# Shaping a minibinder against an LSM domain protein

The target is an LSM domain-containing protein from Agaricineae: MPQQTDSAARTRLCRITKDLKGQKVRVAGRVLTYDVATGLIILIDEEHALLVDVSLALDSQSREWVPERLSTIMVIGDLERTDDPLTAPPMPTRSPALKMDRRHVLRAILVVPSPDLDLSLWNAVLKEDEEEKEV

The starting binder has 75 residues: RRRRRRRRRELRRIIRRKKRAKLQPLQKALQELEDELASGRYSKREVRRLKRQIKYIESRIDSVRDQYEDLLESV

Folding the sequences together gives this model.
């Protein structure tokens, strides 16, 4: 029996819905803001945003790791849907209108700084994969 | 159907091109830092700083390889 590497499902932010709660996913986006007090990041990709809780991931990596605004990261974690909307980090003044469900939070297991990842290419590849499966 | 196969072939070509475009400057910077380290002109503190920079660039090279190969496997 061949050995295979399991991985979290690669998921575009625009495809995150309540039907995915409890699933482990891998997402990519840019950091819009990071609130160190709550450990929450607003991650964006196009007009979509997702709350990402990085408190557990940062504990394992210790000090000095700070997500830079507008930097690209990849996150593996578990999607959770909360009973009450979370308080989002403060948004920058000139933020675009973003679609964000404050009851969805990605509990990060691993955060990978990805300064060399092309998000438009990531999205194009995932869109092609999704269309193949939706036939 | 034929359009989907054509799009996937084009995506693979783009992924390989962008991977190379990301890797080439990192590999050049790595070589330049290794050459400076081998020159022997620096203090122990400066050598430690150069070695940290080398490690950082090596990690970025590894990340580019992993992430773009993962994209290739998806298409």
């Amino acid at each position: 029996m061949p050995q295979q590497t399991d991985s979290a499902a690669r998921t575009r932010l625009c495809r995150i819905t309540k039907d995915l709660k409890g699933q482990k996913v891998r997402v990519a986006g840019r950091v819009l803001t990071y609130d160190v007090a709550t450990g929450l990041i607003i991650l964006i990709d196009e007009e979509h945003a997702l709350l990402v809780d990085v408190s557990l991931a940062l504990d394992s990596q210790s000090r000095e790791w700070v997500p830079e605004r507008l930097s690209t990261i990849m996150v593996i974690g578990d999607l959770e849907r909360t009973d009450d909307p979370l308080t989002a980090p403060p948004m920058p003044t000139r933020s675009p209108a973003l679609k964000m469900d404050r009851r969805h939070v990605l509990r990060a297991i691993l955060v990978v700084p990805s300064p060399d990842l092309d998000l438009s290419l990531w999205n194009a590849v995932l869109k092609e994969d999704e269309e193949e499966k939706e036939v | 159907r034929r359009r989907r196969r054509r799009r996937r072939r084009e995506l693979r070509r783009i992924i390989r091109r962008k991977k190379r475009a990301k890797l080439q400057p990192l590999q050049k910077a790595l070589q330049e830092l290794e050459d400076e380290l081998a020159s022997g002109r620096y203090s122990k503190r400066e050598v430690r700083r150069l070695k940290r920079q080398i490690k950082y660039i090596e990690s970025r090279i590894d990340s580019v390889r992993d992430q773009y190969e993962d994209l290739l496997e998806s298409v």

The site includes a helical face of the target, with hydrophobic Leu121, Trp122, Ala124 and Val125 followed by acidic Glu128, Glu131 and Glu132. Beside it lie a loop from Ser114 to Asp118, the strand residues Arg26, Met74 and Pro113, and Arg10 in another loop. The binder meets this surface with two helices.

All structures and binding effects here are computational predictions, not measurements. Each step makes one edit to the parent sequence, the best design up to that point.

## Helix 1 and the target's helical face

What verdict describes the predicted effect on binding of changing arginine 4 to histidine?

Result: Decline. Arg4 only grazes the target's Glu128, Glu131, Glu132 and Val135. Histidine gains a hydrogen bond to Glu128 but is mostly uncharged, which probably suits this acidic patch less well. The parent stays.

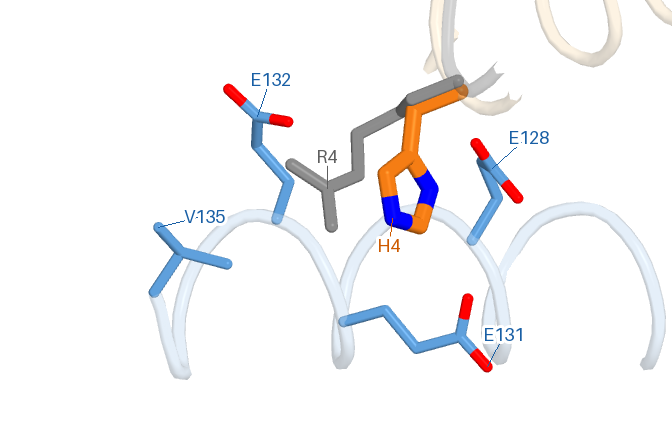
Arginine 4 to histidine near Glu128, Glu131, Glu132 and Val135, with the old side chain gray, the new one orange and target residues blue. Each close-up shows one of several predicted models, with close polar atoms joined by dashes; the discussion ignores those that don't recur across predictions.

Is isoleucine 14 to glutamate likely to harm binding?

Result: No, it is predicted to help, and this variant becomes the parent. Ile14 hardly reaches the target's Leu121, whereas glutamate rests against it. Its carbon stem may cover the leucine while its charge stays in water, among the binder's many basic residues.

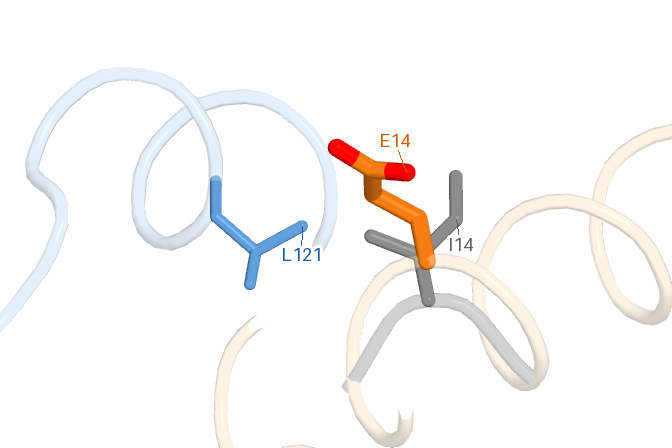
Isoleucine 14 to glutamate beside the target's Leu121.

Would arginine 5 to glutamate disrupt binding?

Result: No, predicted binding looks undisturbed. Neither side chain keeps hold of the target, which probably explains why reversing the charge matters so little. The edit is not kept.

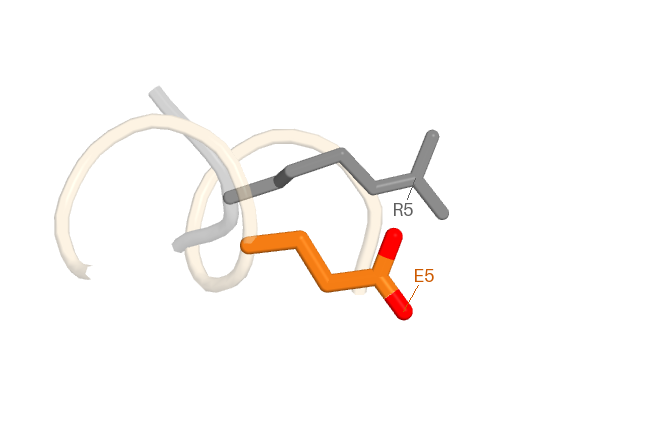
Arginine 5 to glutamate, with no target residue near enough to draw.

What does isoleucine 15 to phenylalanine do to predicted binding?

Result: Decline, and a large one. Ile15 nestles against the target's Leu121 and Val125. With phenylalanine, the binder cannot be placed reliably. The ring may be too bulky for this spot, since being hydrophobic is evidently not enough. Ile15 stays.

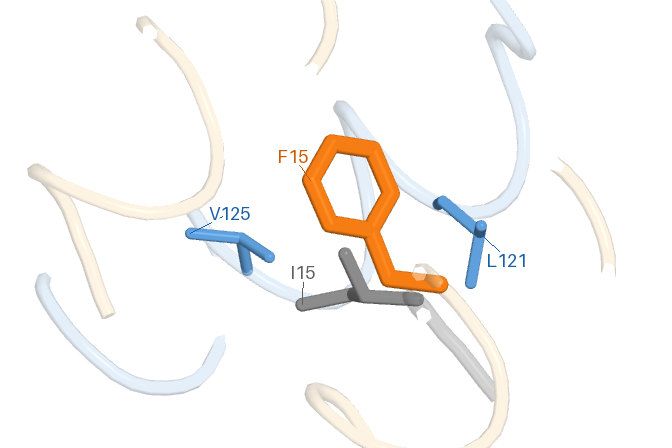
Isoleucine 15 to phenylalanine beside the target's Leu121 and Val125.

Is leucine 11 to serine likely to be harmful?

Result: Yes, predicted binding is far worse. Leu11, a turn before Ile15, lies against the target's Ala124 and Glu128. The serine variant has no trustworthy bound arrangement, plausibly because a small polar side chain cannot fill that space. Leu11 stays.

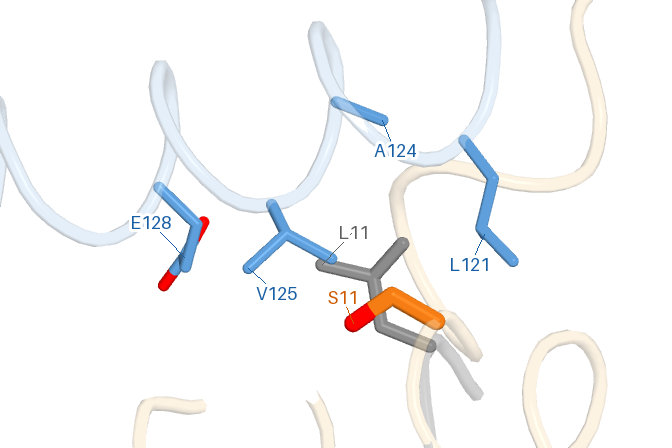
Leucine 11 to serine, overlaid on the parent's pose, with the target's Leu121, Ala124, Val125 and Glu128.

## The binder's tail and the flanks of helix 1

Would valine 75 to alanine disrupt binding?

Result: Yes, predicted binding weakens. The binder's last residue leans on the target's Val125, which alanine only brushes. Binder residues Leu11, Ile15 and Tyr68 also lose some contact, suggesting that the valine helps seat the wider hydrophobic cluster. It stays.

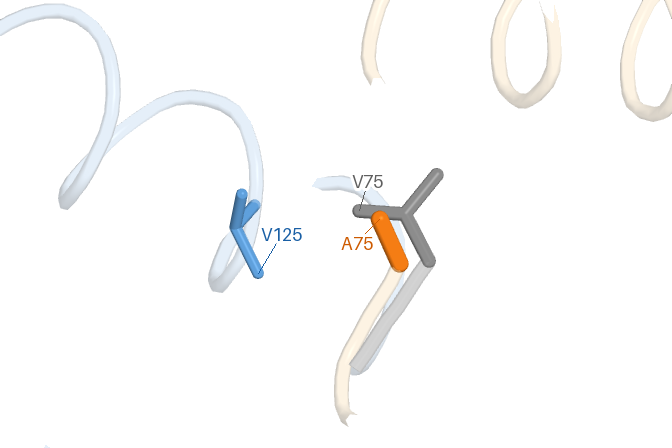
Valine 75 to alanine beside the target's Val125.

What change in binding is predicted for arginine 8 to lysine?

Result: Essentially none. Lysine lies along the target's Glu128, as arginine does, and forms a salt bridge with Glu132. Either long, positive side chain seems to serve, and the parent is unchanged.

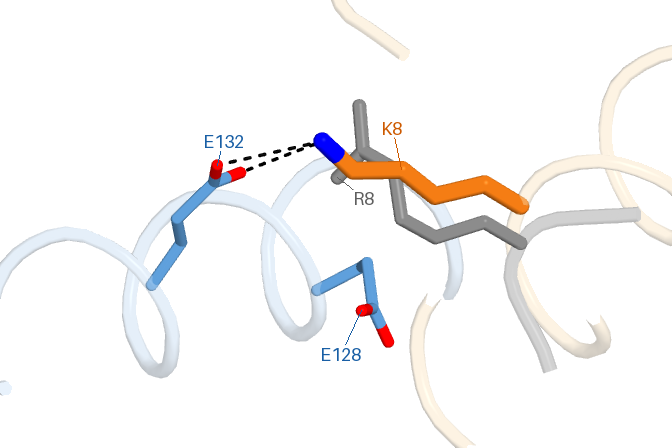
Arginine 8 to lysine near the target's Glu128 and Glu132.

Is arginine 4 to phenylalanine likely to harm binding?

Result: Yes, it is predicted to be harmful. In the current parent, Arg4 forms a salt bridge with the target's Glu132. Phenylalanine gives that up and merely skims Glu128. Together with the histidine variant, this argues for a positive charge here. Arg4 stays.

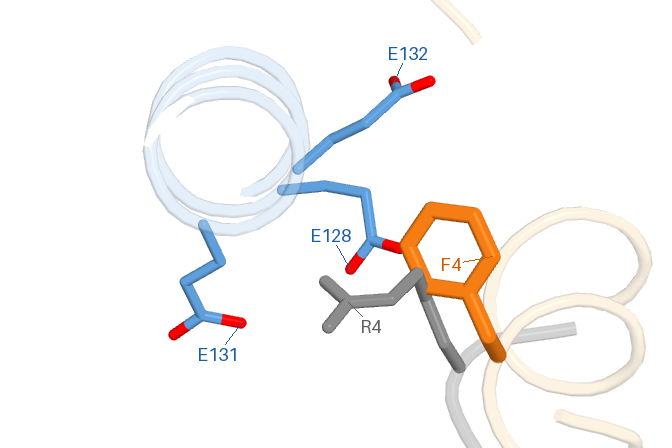
Arginine 4 to phenylalanine near the target's Glu128, Glu131 and Glu132.

Would lysine 19 to alanine disturb binding?

Result: No, predicted binding is about the same. Neither residue has a lasting contact with the target, so this helix 1 position seems to have little to lose. The edit is not carried forward.

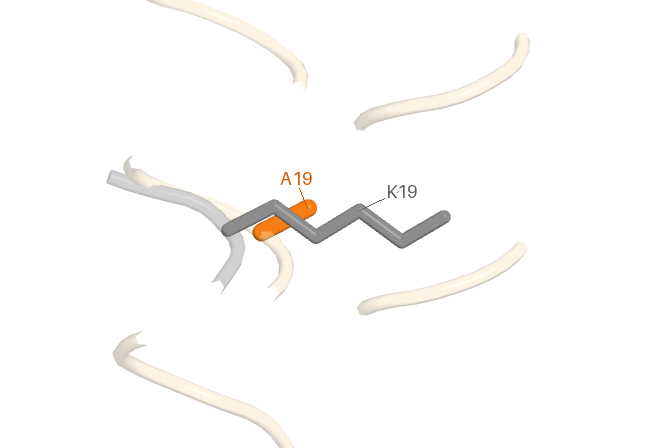
Lysine 19 to alanine, with no target residue within drawing range.

Which word sums up the predicted effect of arginine 8 to histidine?

Result: Decline. Histidine still lies against the target's Glu128 and even hydrogen-bonds to it. Since lysine is tolerated here, the likely shortfall is in charge or reach, which the hydrogen bond does not make up for. Arg8 stays.

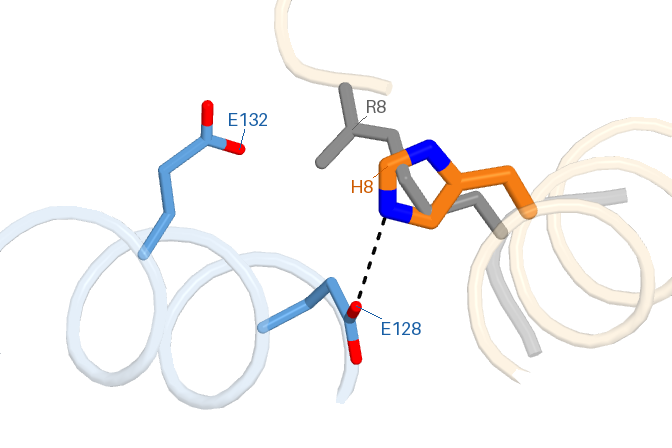
Arginine 8 to histidine near the target's Glu128 and Glu132.

## Along the target's Ser114 to Asp118 loop

Is tyrosine 68 to phenylalanine likely to be harmful?

Result: Yes, predicted binding falls sharply. Tyr68, on helix 2, hydrogen-bonds to the backbone of the target's Asp116 and Asp118 while touching Leu121. Phenylalanine keeps the Leu121 contact but loses the bonds, and several helix 1 contacts shift. Only the hydroxyl is removed, so that group appears to anchor the binder to the loop. Tyr68 stays.

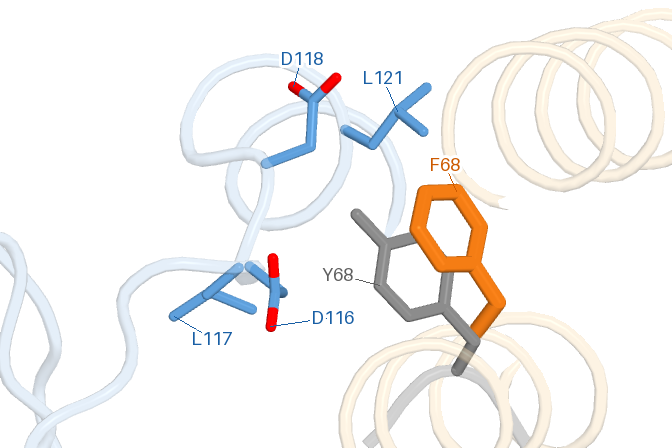
Tyrosine 68 to phenylalanine beside the target's Asp116, Leu117, Asp118 and Leu121.

Would lysine 22 to methionine disrupt binding?

Result: No, predicted binding holds level. From helix 1, both side chains rest against the target's Asp116, suggesting that this contact depends more on a long chain than on charge. The parent is retained.

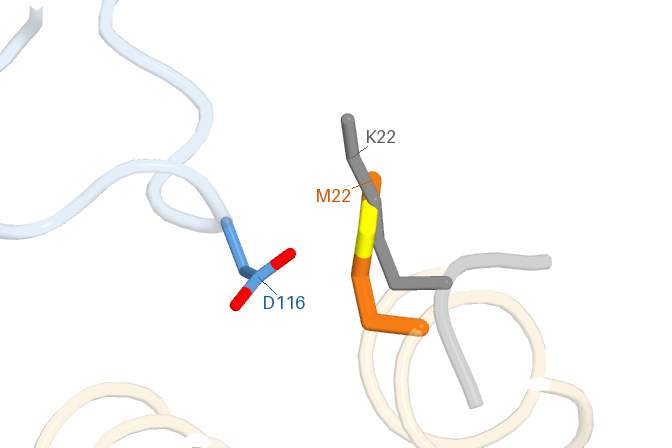
Lysine 22 to methionine beside the target's Asp116.

How would one word describe predicted binding after changing tyrosine 68 to valine?

Result: Decline, by a wide margin. Valine loses both the backbone hydrogen bonds and the Leu121 contact. The binder's Lys22 and Gln67 find new bonds to the target's loop backbone, but these apparently cannot stand in for the tyrosine, which stays.

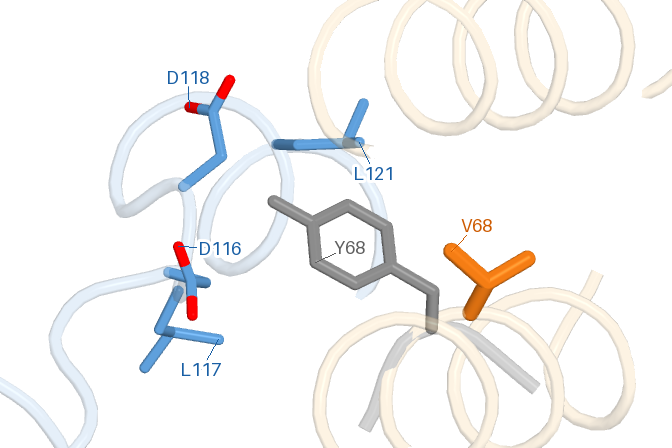
Tyrosine 68 to valine with the target's Asp116, Leu117, Asp118 and Leu121.

Is glutamine 67 to alanine likely to harm binding?

Result: Yes, the predicted harm is severe. Gln67, on helix 2, hydrogen-bonds to the target's Ser114. Alanine cannot, and the modelled placement of the binder becomes uncertain. The missing bond, the missing bulk or both could be responsible. The edit is dropped.

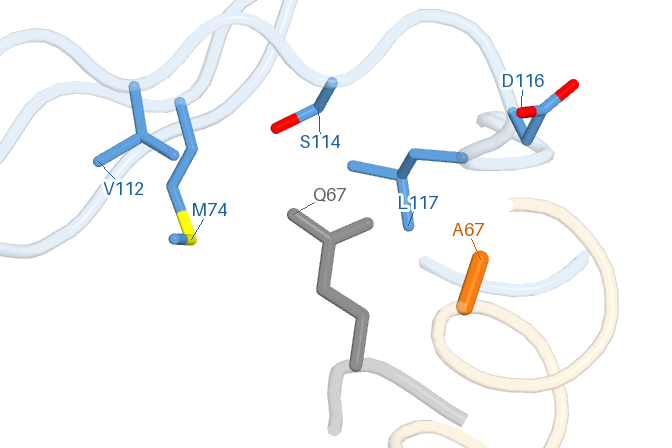
Glutamine 67 to alanine among the target's Met74, Val112, Ser114, Asp116 and Leu117.

## Around the rim of the site

Would arginine 7 to glutamate disrupt binding?

Result: Yes, predicted binding is badly disrupted. Arg7, on helix 1, forms salt bridges with the target's Glu128 and Glu131. Glutamate instead puts a negative charge next to Glu128, presumably turning attraction into repulsion. Unlike position 5, this position directly engages the acidic patch. Arg7 stays.

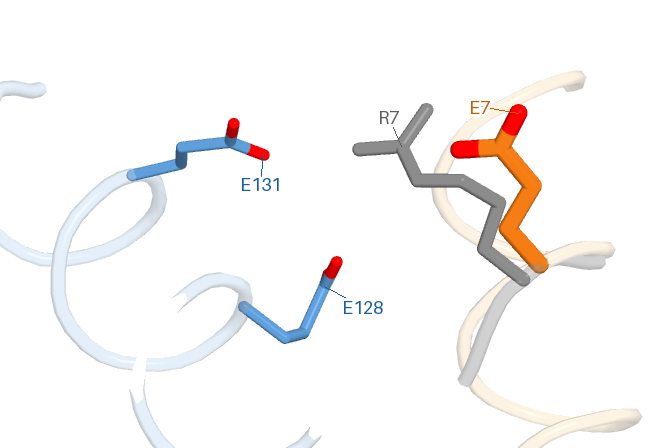
Arginine 7 to glutamate near the target's Glu128 and Glu131.

What is predicted for binding with aspartate 70 to arginine?

Result: Decline. Asp70, late in helix 2, forms a salt bridge with the target's Arg10. Arginine loses it and sits near the target's Arg26, which is also positive. This corner of the site seems to call for an acid, and Asp70 stays.

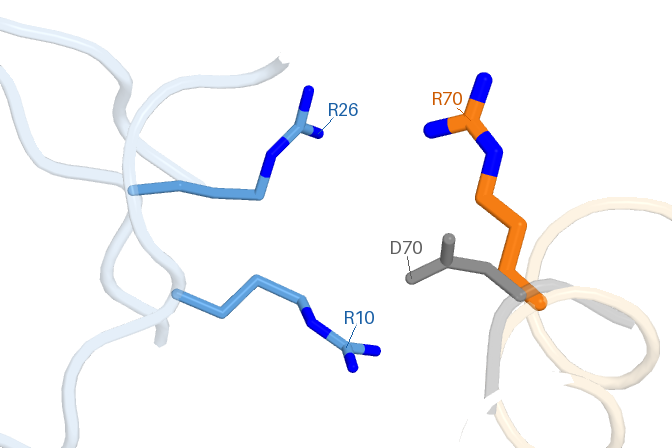
Aspartate 70 to arginine near the target's Arg10 and Arg26.

Is serine 59 to phenylalanine likely to be harmful?

Result: No, it is predicted to be beneficial, and it joins Glu14 in the parent. Ser59, on helix 2, makes no persistent contact, but phenylalanine reaches the target's Pro113. Aromatic rings sit well against proline, so the gain probably comes from covering additional nonpolar surface.

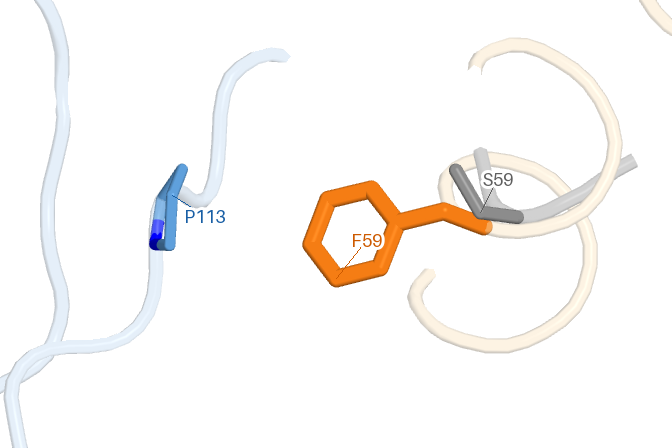
Serine 59 to phenylalanine beside the target's Pro113.

Would valine 75 to leucine disrupt binding?

Result: No, predicted binding is much the same. Leucine keeps the contact with the target's Val125 and extends to Glu128, while the binder's Leu71 loses touch with Leu121. Alanine seems too small here, but going beyond valine brings no clear benefit. Val75 stays.

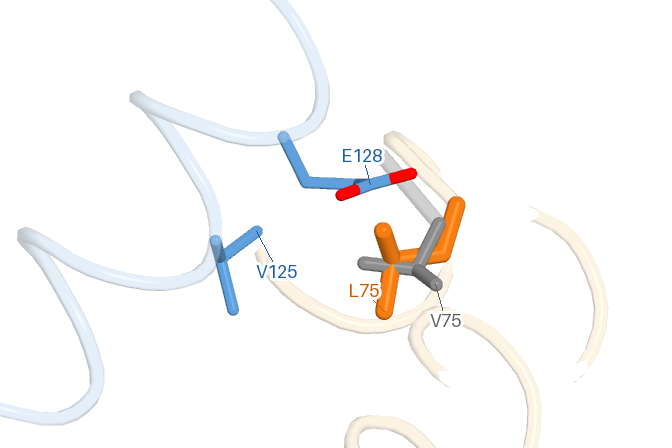
Valine 75 to leucine beside the target's Val125 and Glu128.

What word fits the predicted effect on binding of glutamine 67 to phenylalanine?

Result: Decline. Gln67 touches the target's Met74 and hydrogen-bonds to Ser114. The ring settles against Leu117 and Trp122 instead, and the binder's Tyr68 loses its bond to the Asp118 backbone. Bulk may help relative to alanine, but it does not seem to replace the polar link. Gln67 stays.

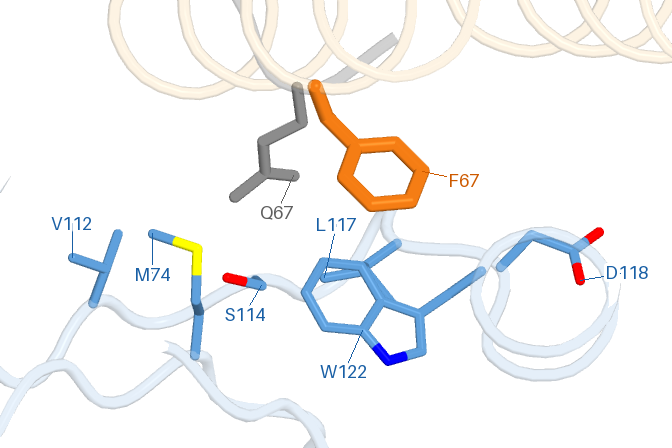
Glutamine 67 to phenylalanine among the target's Met74, Val112, Ser114, Leu117, Asp118 and Trp122.

## What this target wants from a binder

The best design carries isoleucine 14 to glutamate and serine 59 to phenylalanine. It is predicted to bind far better than the start, with a confidently modelled interface: RRRRRRRRRELRREIRRKKRAKLQPLQKALQELEDELASGRYSKREVRRLKRQIKYIEFRIDSVRDQYEDLLESV

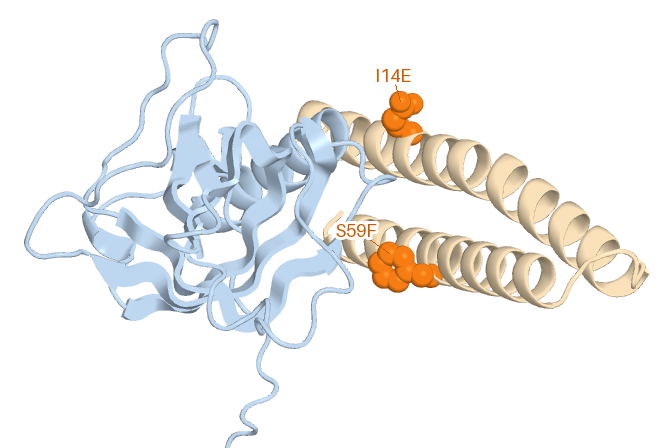
The final complex, with the target pale blue, the binder pale orange and the side chains that differ from the start as orange spheres.

The predictions favor a closely fitted aliphatic core against the target's Ala124, Leu121 and Val125, supplied by binder Leu11, Ile15 and valine or leucine at 75. Binder Leu71 shares this surface, though it is untested. Along the target's loop, they favor Tyr68 for its hydrogen bonds to the backbone and Gln67 for its bond to Ser114.

They also favor matching charges locally: arginine at binder positions 4 and 7 and arginine or lysine at 8 against the target's glutamates, but Asp70 against its arginines. At the edges, binder Glu14 and Phe59 add contact with the target's Leu121 and Pro113. Positions 5, 19 and 22 tolerate the edits tried.

The predictions argue against shrinking 11, 67 or 75, putting phenylalanine at 15 or 67, removing the hydroxyl at 68, giving up the positive charge at 4 or 8, and reversing the charge at 7 or 70.